# Binding a hydrophobic patch on a staphylococcal DNA glycosylase

A phenylalanine in a loop near the C-terminus marks this site on the putative 3-methyladenine DNA glycosylase of Staphylococcus aureus. A 65-residue minibinder gathers side chains around its ring. All structures and outcomes here are computed predictions, untested by experiment.

Target sequence: MDFVNNDTRQIAKNLLGVKVIYQDTTQTYTGYIVETEAYLGLNDRAAHGYGGKITPKVTSLYKRGGTIYAHVMHTHLLINFVTKSEGIPEGVLIRAIEPEEGLSAMFRNRGKKGYEVTNGPGKWTKAFNIPRAIDGATLNDCRLSIDTKNRKYPKDIIASPRIGIPNKGDWTHKSLRYTVKGNPFVSRMRKSDCMFPEDTWK

Starting binder: RTEVVKKFRKKVKEDPDLSAFAEENELVFSALFGDEDDDEEGDEEEDKVAADLFMRKFNEWKAAQ

Here is the predicted structure of the unmutated complex.
Amino acid sequence: MDFVNNDTRQIAKNLLGVKVIYQDTTQTYTGYIVETEAYLGLNDRAAHGYGGKITPKVTSLYKRGGTIYAHVMHTHLLINFVTKSEGIPEGVLIRAIEPEEGLSAMFRNRGKKGYEVTNGPGKWTKAFNIPRAIDGATLNDCRLSIDTKNRKYPKDIIASPRIGIPNKGDWTHKSLRYTVKGNPFVSRMRKSDCMFPEDTWK
Amino acid sequence: RTEVVKKFRKKVKEDPDLSAFAEENELVFSALFGDEDDDEEGDEEEDKVAADLFMRKFNEWKAAQ
Repeated sequence: MDFVNNDTRQIAKNLLGVKVIYQDTTQTYTGYIVETEAYLGLNDRAAHGYGGKITPKVTSLYKRGGTIYAHVMHTHLLINFVTKSEGIPEGVLIRAIEPEEGLSAMFRNRGKKGYEVTNGPGKWTKAFNIPRAIDGATLNDCRLSIDTKNRKYPKDIIASPRIGIPNKGDWTHKSLRYTVKGNPFVSRMRKSDCMFPEDTWK
Repeated sequence: RTEVVKKFRKKVKEDPDLSAFAEENELVFSALFGDEDDDEEGDEEEDKVAADLFMRKFNEWKAAQ
């Protein structure tokens, strides 16, 4: 996947169904991305790169596409895949994963079973036991990788407003959150909208 | 946990084929109905829809056996 030369919104959509792999010393964790959000940098009032601000906390966001930008929010580690060329602070937040390999370890790491194990941006990172030190690493050249060959493809994608960004003017309402329609591991899913996971993929 | 979920869990335990299907789909079952130990807030209407969905998939699975 070309993180540098493609539109960040298109990357966010194309990441749906891509397999994420985290390799701990003794445990492999895998799952399929079911929810992403695009953050469009300099003009995006909800983005950490809004207005071109550069602080130590956002240094990785300004690196070349394919860089991991990881940051802590309210004790939760949030992971973005950086897009565009160096100096352009755009990226894709990975919000939720349909879990696959390593499920027992995920339950232990989360202290919970069921859909809550990986159905949120701080939940899947804790389930996978990903450390803050992953920040600034290159995707596929560290313990965190993606597999774009052994992946799933959504039957349908829903675009909707991003979660948790009130009072950002028009940006609060822009449809920059992408989900696999009906997948039960999408965050904040109503049970009446859920399908069996296999029915949400081609 | 709603009364719908309690009754459905009992139905699953009492039917060997449905129990086997639920074990094969443990994570989906948990996503729809919660875990036994979780203190999840329930919505009876959503739980009815979830149970109907699970039964439709079970019936398809059983017919394909």

That phenylalanine, target F196, is surrounded by binder F21, N25, V28, L53, F54 and K57. From binder helix 3, L27 reaches target L103, F107 and F185, while from helix 4, E46 and D47 pair with target R190 and K191. Each mutant is made from and compared with the working design, the best sequence so far.

## Helix 3 and the acidic stretch after it

A31W/E40V underperforms the starting design in silico by a wide margin. Binder A31 originally rests against target Y115, to which binder E40 hydrogen-bonds, but the mutant cannot be placed reliably. Tryptophan may be too bulky here, or the loss of the polar loop contact may matter.

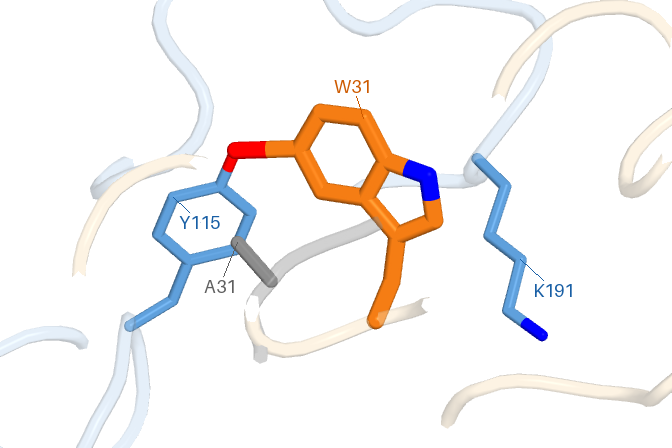
A31W near target Y115 and K191, with the old binder overlaid on the new pose; close-ups show old side chains in gray, new ones in orange and target residues in blue. Each close-up shows one of several predicted models, with close polar atoms joined by dashes; a bond that most other predictions lack is treated as absent in the text.

S30D performs about like the working design and is not kept. In helix 3, the aspartate retains serine's contact with target G114 and adds Y115. Binder E36 gains a salt bridge to target K112 and a hydrogen bond to Y115, while binder L27 leaves target G114. New contacts need not mean a better design.

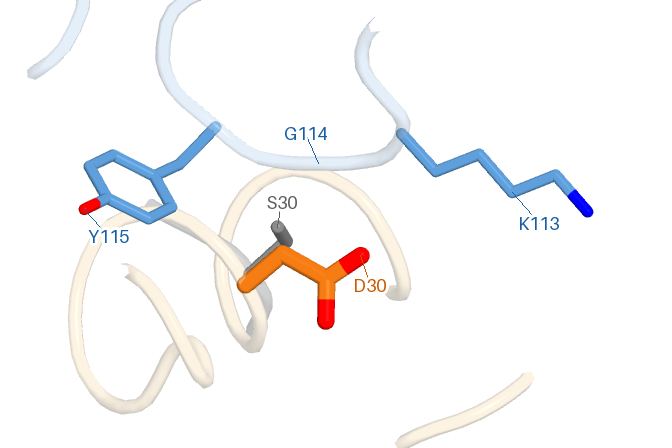
S30D with target K113, G114 and Y115.

D35S/E46D also comes out level, leaving the working design unchanged. Binder loop residue 35, previously at the edge of contact, now hydrogen-bonds to the backbone of target K113. The shorter acid at 46 keeps the salt bridge to target R190 but trades a hydrogen bond to the K191 backbone for one to S192.

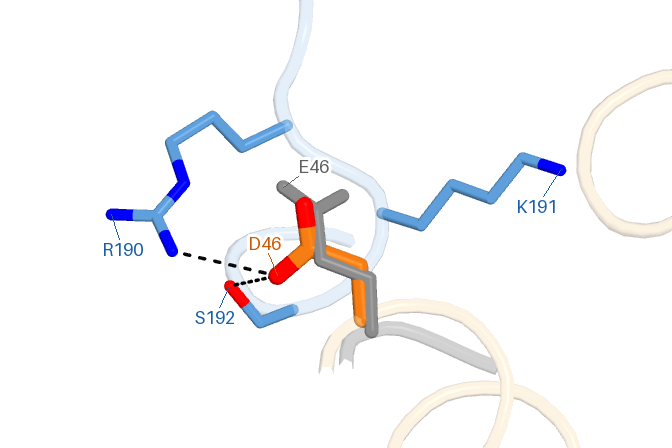
E46D with target R190, K191 and S192.

## The side chains around target F196

N25I/K57M strongly underperforms in silico. Both original residues lie against target F196, and binder K57 also pairs with target D199; the mutant has no dependable pose. Lysine offers both a hydrocarbon stem and a charged tip, so methionine may do only half the job, though the isoleucine could equally be responsible.

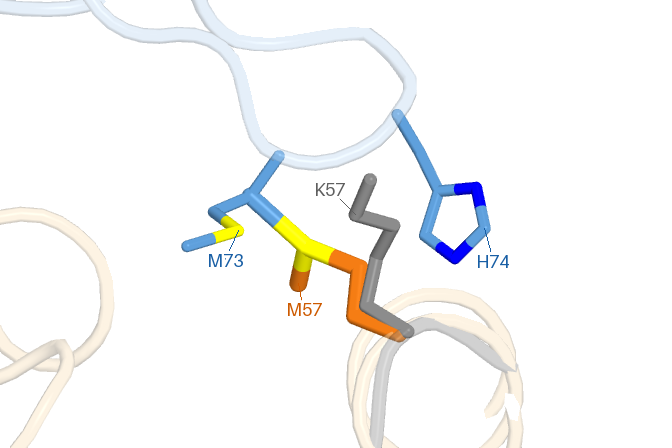
K57M with target M73 and H74, the old binder overlaid on the new pose.

With N25M/F54V, the binder again underperforms heavily in silico. Loop residue N25 and helix 4 residue F54 both touch target F196 beforehand, and the placement afterward is uncertain. Valine probably cannot fill the space of an aromatic ring. However, this mutant and the previous one both remove N25, whose polar side chain might shape its loop.

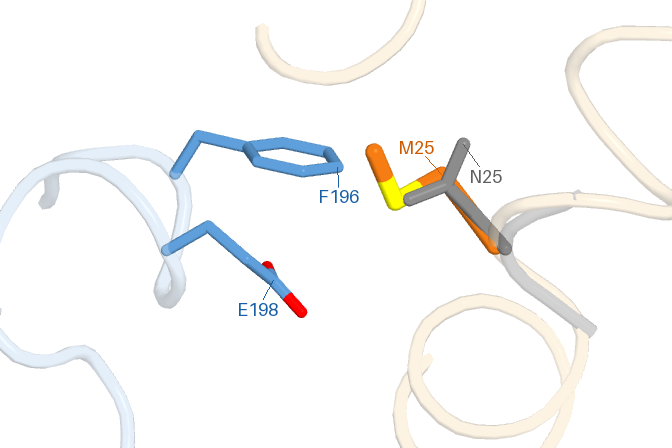
N25M with target F196 and E198, the old binder overlaid on the new pose.

L27M/L32Q underperforms severely in silico and is also dropped. In the working design, L27 sits among target L103, F107 and F185, while L32 meets target C194 and makes a backbone hydrogen bond to K191. No trustworthy arrangement emerges for the mutant. A more flexible methionine and a polar glutamine plausibly fit these nonpolar surfaces less well.

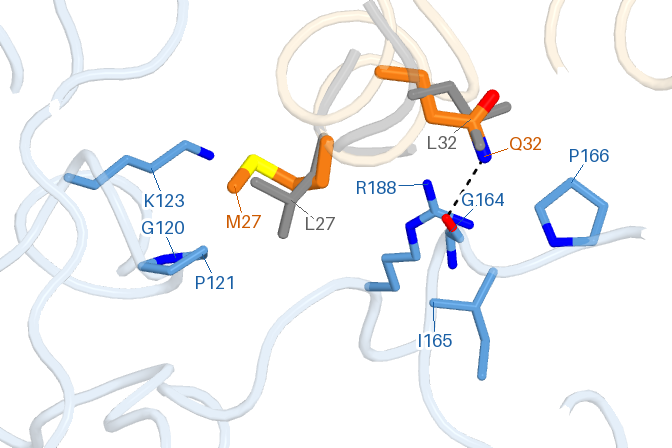
L27M/L32Q with target residues including P121, I165, P166 and R188, the old binder overlaid on the new pose.

V28M makes no appreciable difference, so valine stays. The longer side chain keeps target F196 and P197 and extends to P184 and M195. Meanwhile, binder L27 loses target F107 and G114, and binder L32 loses target C194. Gains at one point on helix 3 may be offset at its neighbors.

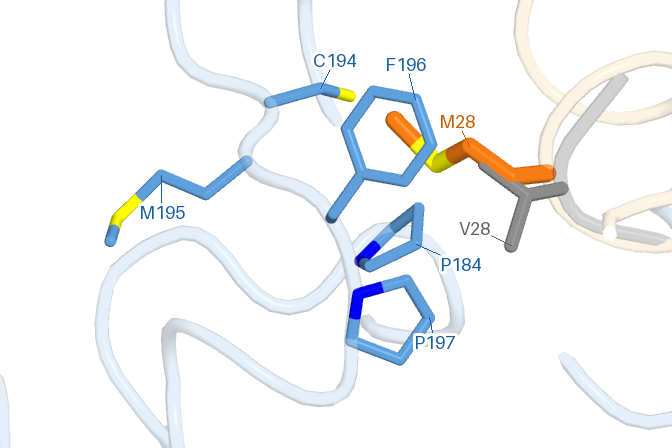
V28M with target P184, C194, M195, F196 and P197.

## The acidic loop and helix 4

For E40M/E46W/K57R, the result is marked underperformance in silico, with no reliable pose. The edits remove the binder acids that engage target Y115 and R190 and alter the lysine beside target F196. Tryptophan cannot replace glutamate's salt bridge, a plausible cause, but none of the edits is isolated here.

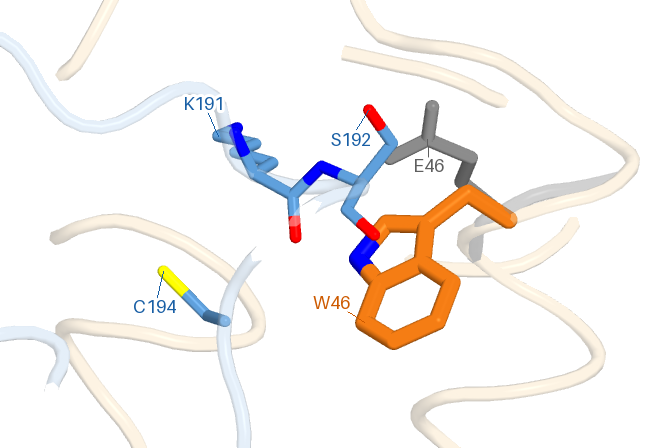
E46W with target K191, S192 and C194, the old binder overlaid on the new pose.

D35T/E40D/E46D roughly matches the working design and is set aside. Binder T35 only grazes target K113, and binder D40 loses the hydrogen bond to target Y115 while staying near the like-charged E116. That bond therefore looks dispensable. Binder D46 again holds target R190, suggesting that charge matters more than length at this position.

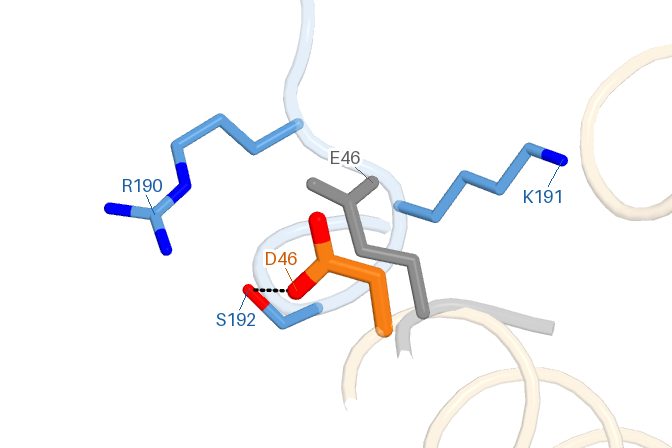
E46D beside target R190, K191 and S192.

D35N outperforms in silico and becomes the working design. Where the aspartate only skims target K113 and G114, the asparagine hydrogen-bonds to the K113 backbone. An amide can donate a hydrogen bond, which a carboxylate cannot. Yet serine also bonds to that backbone in D35S/E46D without a net gain, so the contact is at best a partial explanation.

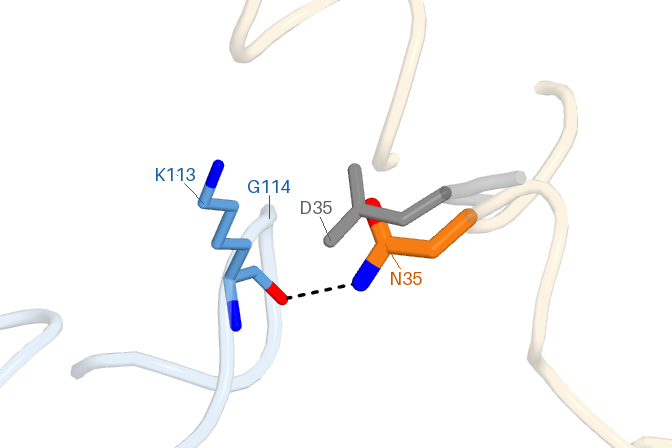
D35N with target K113 and G114.

## Where helices 3 and 4 meet the target

A31V/V49A/N59E outperforms the D35N design in silico, and all three edits are carried forward. Binder residue 31 shifts from target Y115 to P184 and F185, nonpolar partners that suit a valine. Binder A49 still touches target S192, and position 59 has no steady contact before or after. Elsewhere, binder L27 gains target P99, and binder E46 adds contact with target K191 and a hydrogen bond to the S192 backbone. A larger residue on helix 3 and a smaller one on helix 4 may seat the binder better, but the credit belongs to the set.

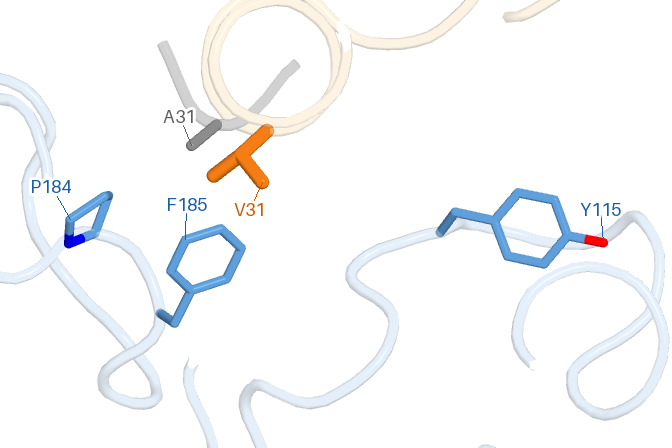
A31V with target Y115, P184 and F185.

The mutant N35S/D47Q outperforms in silico and takes over as the working design. By this stage binder N35 merely brushes target Y115, as does its replacement. Binder Q47 gives up the salt bridge to target K191 and finds no steady partner. These contacts do not explain the gain, though they suggest that the bridge is not essential.

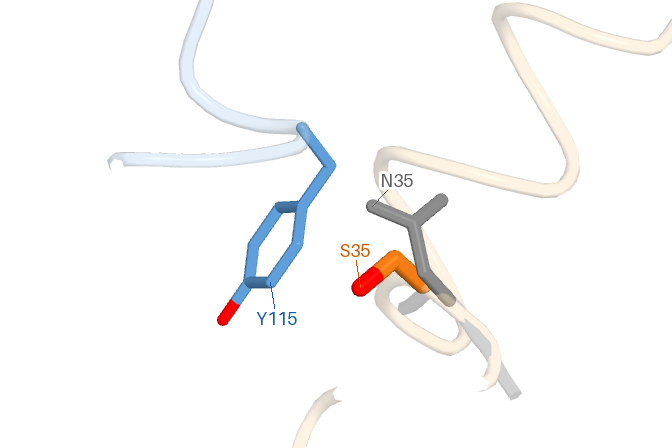
N35S with target Y115.

G34L/K57R underperforms in silico and is not adopted. The loop leucine lies against target Y115, which glycine hardly reaches. The arginine preserves lysine's contact with target F196 and its salt bridges to E198 and D199. However, binder N25 loses target F196, and binder E46 loses its hydrogen bonds to target S192. Added bulk or a stiffer loop may disturb the fit elsewhere.

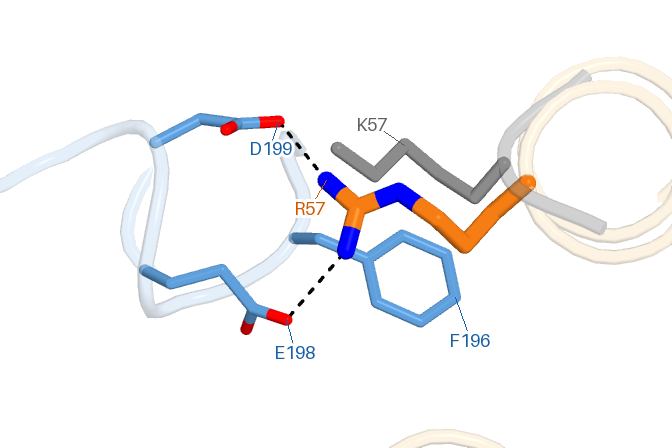
K57R with target F196, E198 and D199.

In silico, L32F underperforms the working design, so leucine remains. The ring touches target C194, as leucine does, without finding a new partner. Binder V31 exchanges target F185 for C194, binder N25 leaves target F196, and binder E46 loses its salt bridge to target R190. The larger side chain probably nudges the binder out of position.

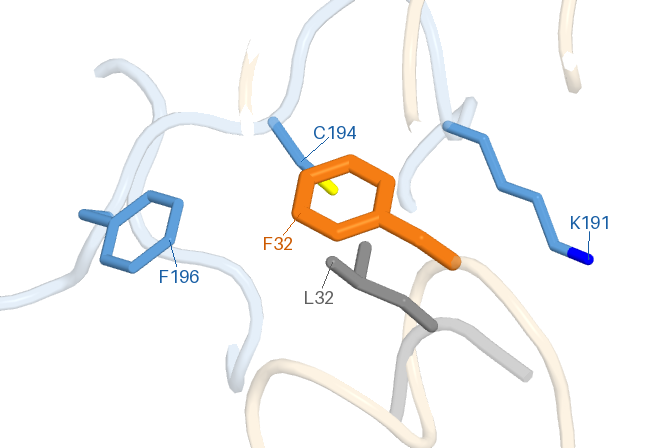
L32F with target K191, C194 and F196.

## The interface as a whole

The best design carries A31V/D35S/D47Q/V49A/N59E relative to the start. It greatly outperforms the starting binder in silico, and its interface is predicted with moderate confidence.

Final binder: RTEVVKKFRKKVKEDPDLSAFAEENELVFSVLFGSEDDDEEGDEEEQKAAADLFMRKFEEWKAAQ

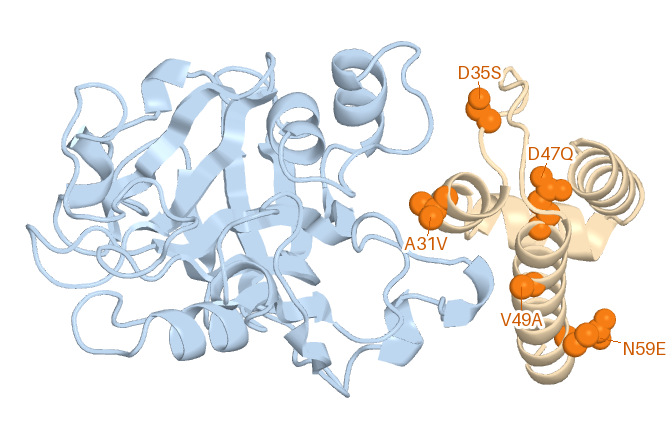
The final complex, with the target in pale blue, the binder in pale orange and side chains that differ from the start as orange spheres.

The predictions favor a binder that surrounds target F196 with aromatic F21 and F54, aliphatic V28 and L53, and N25 and K57, the lysine also reaching target E198 and D199. Along helix 3, they favor moderately sized nonpolar side chains: L27 against target P99, L103, F107 and F185, V31 against P184 and F185, and L32 against C194. On helix 4, either acid at 46 suits target R190, and a small residue suffices at 49. The best design has neutral polar residues at 35 and 47, although neither carries the interface.

The predictions argue against phenylalanine at binder position 32. Less certainly, because these edits come in combinations, they also disfavor tryptophan at 31 or 46, glutamine at 32, leucine at 34, and the tested replacements of N25, L27, F54 and K57.